The starting design is a 120-residue nanobody set against a bacterial beta-ketoacyl-ACP reductase, which it meets mainly through its CDR3 loop.

Target sequence: MLDLKNKHILVCGGSRGIGAATVKLAAKAGAQISINYRSNNSEAESLVEEVESTGGEAISIQGDISVEEDVTRIIDSAVARFGDLDGLVISAGIFEGGNLEEMSTEFWDRTMNINLKSNFMIMKAARSSLIANSGGSVVFIASTAGQRGSDVYSAYATSKGGQIIFMRSMARELAPFKIRCNCVAPGWTETDMATDTIDALGREDIVASIPLGRIGQPEDPGAATVFLLSDLAQFITGSTITVDGGFDMRG

Starting nanobody: QVQLQESGGGLVQPGGSLRLSCAASGSIFGIWVMGWYRQTPGNQRELVATIAYNGKIRYADSLKGRFTISRENAENTVYLQMNSLKPEDTAIYYCKYAQIRPFPSGSTYWGQGTQVTVSS

Structure prediction before any mutation:
Amino acid sequence: MLDLKNKHILVCGGSRGIGAATVKLAAKAGAQISINYRSNNSEAESLVEEVESTGGEAISIQGDISVEEDVTRIIDSAVARFGDLDGLVISAGIFEGGNLEEMSTEFWDRTMNINLKSNFMIMKAARSSLIANSGGSVVFIASTAGQRGSDVYSAYATSKGGQIIFMRSMARELAPFKIRCNCVAPGWTETDMATDTIDALGREDIVASIPLGRIGQPEDPGAATVFLLSDLAQFITGSTITVDGGFDMRG
Amino acid sequence: QVQLQESGGGLVQPGGSLRLSCAASGSIFGIWVMGWYRQTPGNQRELVATIAYNGKIRYADSLKGRFTISRENAENTVYLQMNSLKPEDTAIYYCKYAQIRPFPSGSTYWGQGTQVTVSS
Repeated sequence: MLDLKNKHILVCGGSRGIGAATVKLAAKAGAQISINYRSNNSEAESLVEEVESTGGEAISIQGDISVEEDVTRIIDSAVARFGDLDGLVISAGIFEGGNLEEMSTEFWDRTMNINLKSNFMIMKAARSSLIANSGGSVVFIASTAGQRGSDVYSAYATSKGGQIIFMRSMARELAPFKIRCNCVAPGWTETDMATDTIDALGREDIVASIPLGRIGQPEDPGAATVFLLSDLAQFITGSTITVDGGFDMRG
Repeated sequence: QVQLQESGGGLVQPGGSLRLSCAASGSIFGIWVMGWYRQTPGNQRELVATIAYNGKIRYADSLKGRFTISRENAENTVYLQMNSLKPEDTAIYYCKYAQIRPFPSGSTYWGQGTQVTVSS
């Protein structure tokens, strides 16, 4: 039985997409949720109201994870409300494309700062709180692009590959404290971020390419994330769960 | 790069048949979908039929039963058999090749088009 009762979970990038699906599922499993968002207050407030309408507990915390002072404040605010962290989900990120000849160093740095450096800053800020609870679970939302690379999206793919390797380093370093670290690597998934790309390539062609016959929904990687947060996954650390409907069976 | 060469179009009487061919050349690999779309003047291209690398086939609902898509495994060629043709089927028929890669990547290529004209 999947159960997160009495667990405090912080979800960075938790107000939409895969993060929001994770929030809803974790709250349904009994968790107290701190929801970090960057800019859309109304989405975050609506999500808190939704969680509370079913008897759950959540707060929203505005902050930009690419800014170190915001990261510190996000962790401190979450701990002030619900106590030390039992779990951490890093779902925030951007995805922007550009061929190599068109890509500026500023474009590259923006992607790395938001998608990768932020993960380091969040882990650094959260470490002592996770340790204080005598165990925990950290889940990074990566991507199948980080497992394979991606033309036009090399900065994005590099950032997601870096996430996977950083996760493996953290899994080894934090295991003595009973803190597990894992990735979920979604494939083609229906999010606001992905809609323009799905439409430009051809929705029906993408569907035809996926063995399970549909594009994923945010709940698909969200469910894997909630499993990894739970004690049912207590022997799983350093792993990446690919959630892509069978699209890429190598990783 | 992928290049597509369509053939088999032409003039036919109502009730007749045509078989379109699309040969793909260049960097053909991985997960792909090929298919046929058609376009009349002033309108967007509309789906006719697709076939994926794993053999999965889709048809536009209105054309199912009259049109059959198939492929030649060894030569990267897809065929559209069009039976019971009606004047409404008059259009330029385009072959499409889509290579789908792990999110967010992919490529789309179109042929030059082949005219199909159905007239009494």

Residues are numbered sequentially along each chain, without an antibody numbering scheme. In CDR3, Ile100, Pro102, Phe103 and Pro104 rest on a largely hydrophobic target surface that includes Phe95, Tyr153, Trp188, Ile206 and Phe247. The binder's Lys96 forms a salt bridge with target Asp205, while its Arg101 and Ser105 engage target Asp151. All structures and binding changes here are computed predictions, and none has been checked by experiment. Each step edits the binder and is compared with the running best.

Q: What does arginine in place of Lys56 do in CDR2?

A: Predicted binding is about the same. Lysine only grazes target Val207, Ala208 and Gly213, whereas arginine hydrogen-bonds to the backbone of Ile210 and Pro211 and rests against Pro211. Its guanidinium group suits backbone carbonyls, but the new contacts bring no clear gain, and the starting design remains the running best.

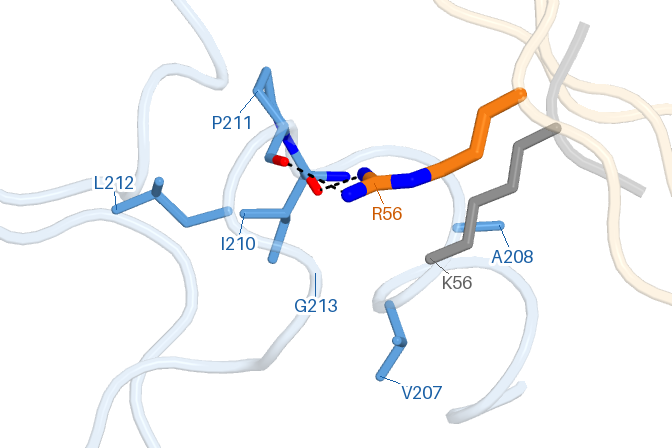
Arginine in place of Lys56 near target Val207, Ala208, Ile210 and Pro211, with the old side chain gray, the new one orange and target residues blue. The close-ups each come from a single predicted structure, whose polar contacts are dashed; the text follows the consensus of the predictions, so the two can differ.

Q: How does phenylalanine in place of Ile100 fare in CDR3?

A: It is expected to reduce affinity. Isoleucine nestles among target Trp188, Leu201, Asp205, Ile206, Ser209 and Phe247, and the variant cannot be placed reliably on the target. A rigid aromatic ring may be the wrong size or shape for this site, so Ile100 stays.

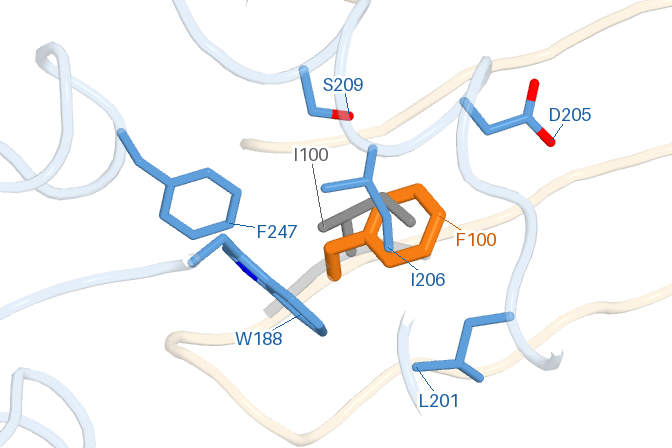
Phenylalanine in place of Ile100, with target Trp188, Leu201, Ile206 and Phe247.

Q: What about arginine in place of Lys56, together with glutamate in place of Gln99 and isoleucine in place of Thr108 in CDR3?

A: The combination is expected to enhance affinity. Arg56 now hydrogen-bonds to the backbone of target Val207, Ala208 and Ile210. Ile108 settles against target Leu201, which threonine only brushed, making a natural hydrophobic pairing. Glu99, like glutamine, hardly reaches Leu201. Since arginine alone was neutral, the gain probably needs at least one of the other edits. All three enter the running best.

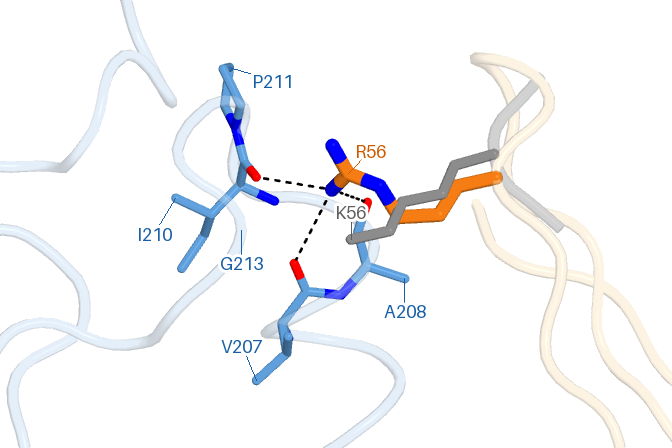
Arginine in place of Lys56, with target Val207, Ala208, Ile210 and Pro211.

Q: What follows from asparagine in place of Arg58 in CDR2, with tyrosine in place of Lys96 and histidine in place of Arg101 in CDR3?

A: Predicted binding is much weaker. In the running best, Arg58 lies against target Glu204, Lys96 pairs with Asp205, and Arg101 pairs with Asp151 while making a backbone hydrogen bond to Trp188. The variant has no dependable binding pose. Stripping positive charge from a face that meets acidic residues is a likely cause, though no single edit can be blamed. None is kept.

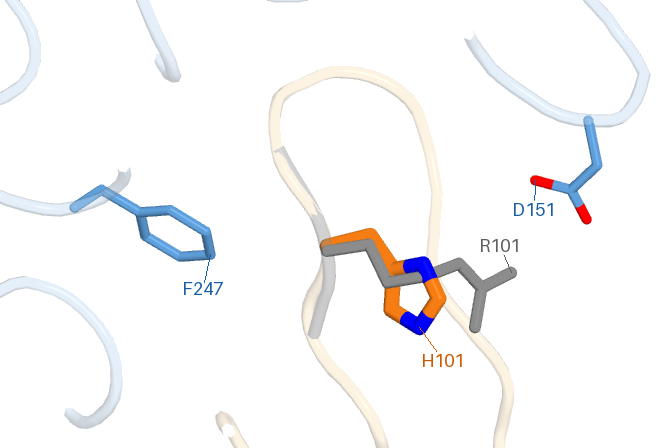
Histidine in place of Arg101, with target Asp151 and Phe247.

Q: And lysine in place of Arg56, with arginine in place of Ala98 and threonine in place of Pro102 in CDR3?

A: This set is expected to hurt badly, and it is dropped. Previously Arg56 bonded to the target backbone, Ala98 sat against Asp205, and Pro102 against Arg148, Phe247 and Asp248. No trustworthy pose emerges afterward. The starting design accommodated lysine at 56, so crowding at 98 or a looser loop without proline seems the likelier explanation.

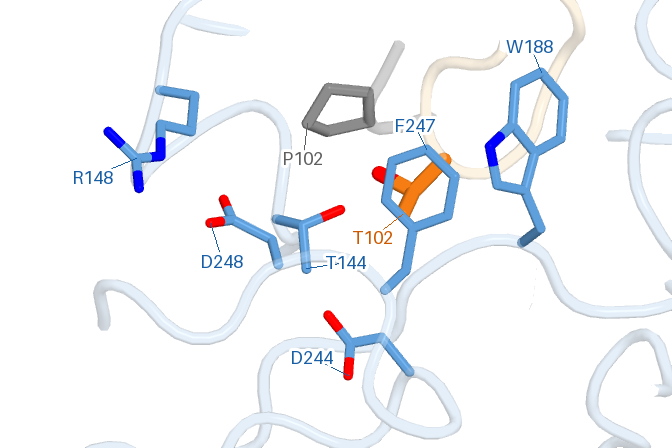
Threonine in place of Pro102, overlaid on the earlier pose, with target Arg148, Phe247 and Asp248.

Q: What comes of asparagine in place of Trp32 in CDR1?

A: The edit is predicted to be helpful and joins the running best. Neither residue makes lasting contact with the target, so contacts do not explain the gain. Trading a bulky ring for a small polar group might affect how CDR1 sits.

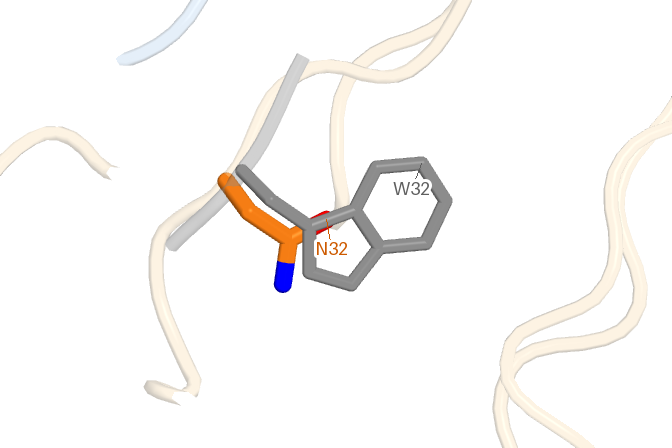
Asparagine in place of Trp32, with no target residue close enough to draw.

Q: How does the design respond to histidine in place of Arg56, alanine in place of Ile100 and asparagine in place of Pro102?

A: These edits are expected to reduce affinity sharply. Arg56 had bonded to the target backbone at Val207, Ala208, Ile210 and Pro211, while Ile100 and Pro102 both leaned on Phe247. The variant's placement is too uncertain to read contacts from. Histidine has less reach, alanine fills less space and asparagine is polar, so each could contribute. The running best is unchanged.

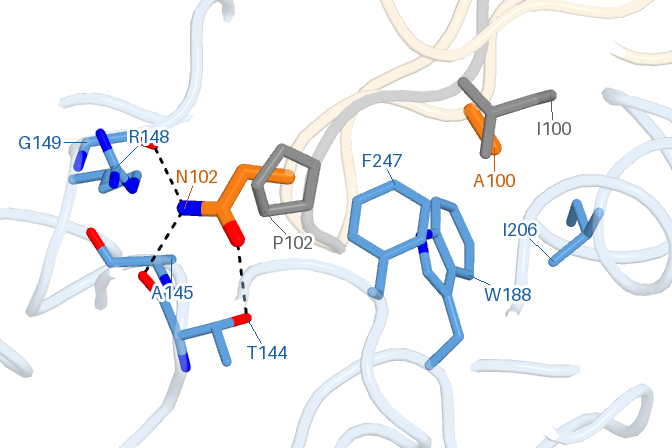
Asparagine in place of Pro102 and alanine in place of Ile100, with target Arg148, Trp188, Ile206 and Phe247.

Q: What is the effect of leucine in place of Ile28 and tyrosine in place of Phe29 in CDR1, plus alanine in place of Ser107 in CDR3?

A: Predicted binding is stronger, and all three are carried forward. Positions 28 and 29 have no persistent target contact before or after, and position 107 only skims target Leu201 either way. The contacts leave this gain unexplained, and it cannot be assigned to any one of these conservative edits.

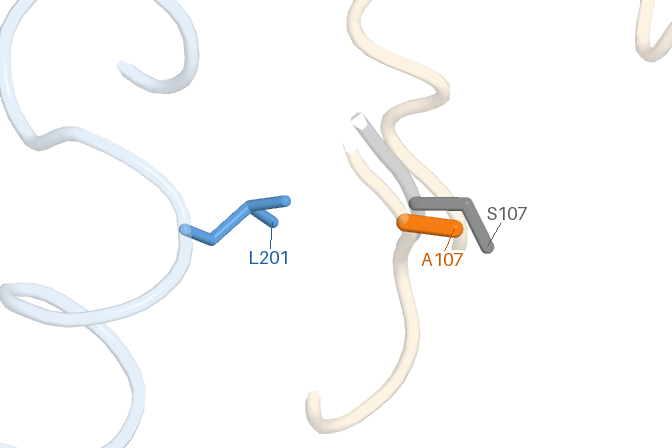
Alanine in place of Ser107, with target Leu201.

Q: What happens with histidine in place of Tyr53 and leucine in place of Arg56 in CDR2, and lysine in place of Ser105 in CDR3?

A: The set is predicted to be very harmful and is not adopted. Tyr53 had rested on target Ser209, Arg56 had bonded to the nearby backbone, and Ser105 had hydrogen-bonded to Ser150 and Asp151. No convincing pose remains. Leucine's side chain cannot donate hydrogen bonds, and lysine may be too long for serine's spot despite the nearby acid.

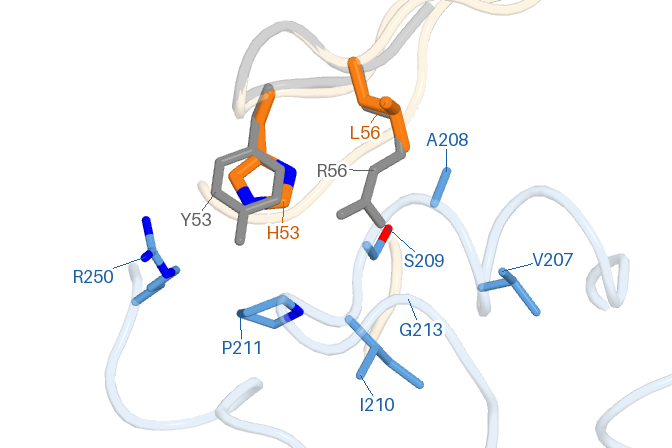
Leucine in place of Arg56 and histidine in place of Tyr53, overlaid on the earlier pose, with target Val207, Ala208, Ser209, Ile210 and Pro211.

Q: What does isoleucine in place of Pro104 do in CDR3?

A: It is expected to hurt greatly, so proline stays. Pro104 lies against the rings of target Phe95 and Tyr153, and the variant finds no reliable placement. Isoleucine is hydrophobic too, which suggests that proline's compact ring or its restraint on the backbone is what matters.

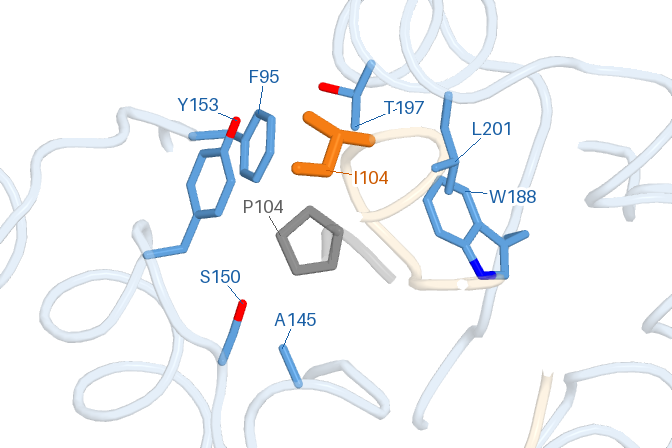
Isoleucine in place of Pro104, overlaid on the earlier pose, with target Phe95 and Tyr153.

Q: How about leucine in place of Gly30 in CDR1, asparagine in place of Arg58 and tyrosine in place of Ile100?

A: Predicted binding is far weaker, and the edits are discarded. Gly30 had no regular target contact, but Arg58 in the running best forms a salt bridge with target Asp205, and Ile100 sits among Leu201, Ile206 and Phe247. The variant yields no credible pose. The result echoes phenylalanine at 100, although the lost charge or the added bulk at 30 may also matter.

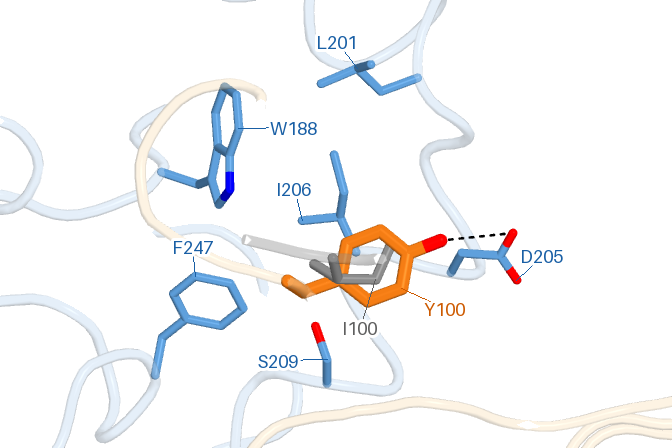
Tyrosine in place of Ile100, with target Trp188, Leu201, Ile206 and Phe247.

Q: What results from methionine in place of Arg58, leucine in place of Ile100 and phenylalanine in place of Ser105?

A: Together they are expected to reduce affinity substantially. Met58 still touches target Glu204 but cannot form the salt bridge with Asp205. Leu100 gains a backbone hydrogen bond to Trp188 yet loses Leu201 and Ser209. Phe105 trades the hydrogen bonds to Ser150 and Asp151 for packing on Phe95, Trp188, Met193, Ala194 and Thr197.

Elsewhere, the binder's Pro102 gains contact with target Trp188, but Arg56 loses its bonds to Val207 and Ile210, and Ala98 leaves Asp205. The added packing apparently cannot repay these losses, and the running best stands.

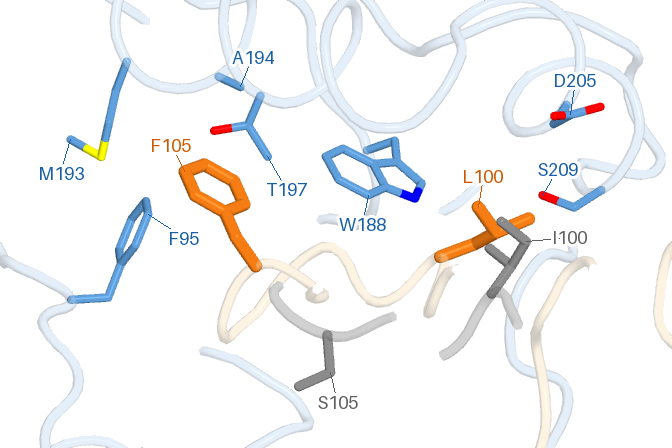
Leucine in place of Ile100 and phenylalanine in place of Ser105, with target Phe95, Trp188, Met193 and Asp205.

Q: And alanine in place of Glu99, leucine in place of Ile100 and glycine in place of Ser105?

A: This combination is predicted to be harmful and is set aside. Ala99 loses a faint contact with target Leu201, and Leu100 again misses Leu201 and Ser209. Gly105, lacking a hydroxyl, merely brushes Ser150 and Asp151, where serine made hydrogen bonds. Both poorer packing and lost bonds plausibly contribute.

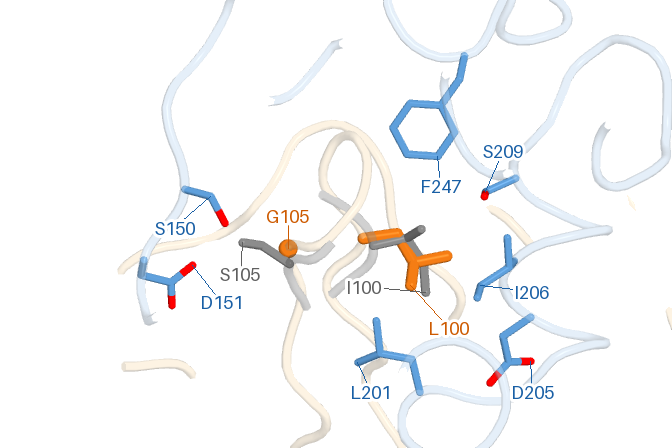
Leucine in place of Ile100 and glycine in place of Ser105, with target Ser150, Asp151, Leu201 and Ser209.

Q: What about glycine in place of Arg56, with leucine in place of Ile100 and arginine in place of Gly106 in CDR3?

A: Predicted binding is much weaker, and none is kept. Glycine removes the side chain that bonded to the target backbone, leucine reshapes the group facing Ile206 and Phe247, and arginine adds bulk where Gly106 just grazed Leu201. The variant has no dependable pose. Other variants with Leu100 did have one, so the edits at 56 or 106 probably play a part.

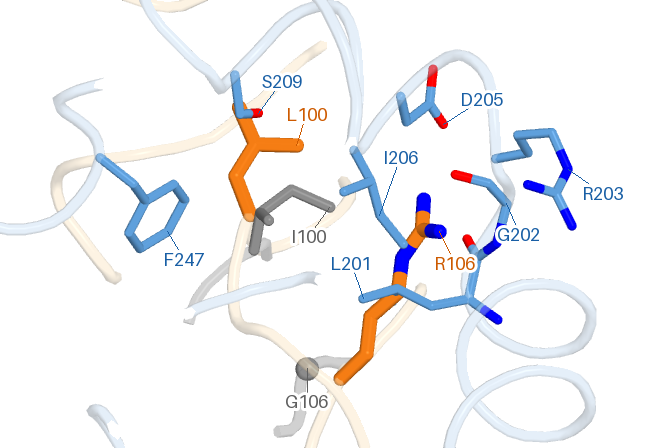
Leucine in place of Ile100 and arginine in place of Gly106, overlaid on the earlier pose, with target Leu201, Asp205, Ile206 and Phe247.

The best design overall comes from the eighth step and carries Leu28, Tyr29, Asn32, Arg56, Glu99, Ala107 and Ile108. Its predicted binding is far stronger than that of the starting design, and its modelled interface is moderately confident.

Final nanobody: QVQLQESGGGLVQPGGSLRLSCAASGSLYGINVMGWYRQTPGNQRELVATIAYNGRIRYADSLKGRFTISRENAENTVYLQMNSLKPEDTAIYYCKYAEIRPFPSGAIYWGQGTQVTVSS

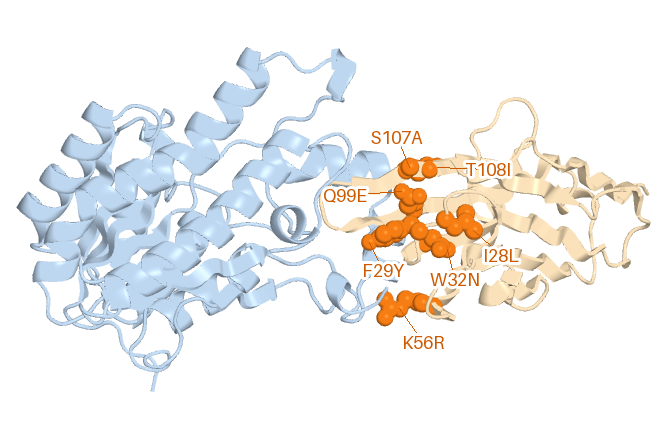
The whole final complex, with the target pale blue, the binder pale orange and side chains that differ from the start as orange spheres.

For this target, the predictions favor a closely fitted hydrophobic CDR3. The binder's Ile100 sits among target Leu201, Ile206 and Phe247, with Pro102 also on Phe247. Its Phe103 meets Phe95, Tyr156, Trp188 and Ala194, its Pro104 lies on Phe95 and Tyr153, and its Ile108 covers Leu201. Single edits give the firmest support, favoring isoleucine over phenylalanine at 100 and proline over isoleucine at 104.

Around that core, the predictions favor positive charge at binder positions 58 and 96 facing target Asp205, a small hydrogen-bonding side chain at 105 for Ser150 and Asp151, and arginine at 101, which holds a backbone hydrogen bond to Trp188. Arginine at 56 suits the target backbone from Val207 to Pro211, though it brings no predicted gain alone. These preferences rest mostly on grouped edits. Away from the contacts, asparagine is favored over tryptophan at 32. The changes to avoid, as far as the predictions go, are aromatic rings at 100, replacing the CDR3 prolines, and giving up salt bridges or hydrogen bonds for extra hydrophobic bulk.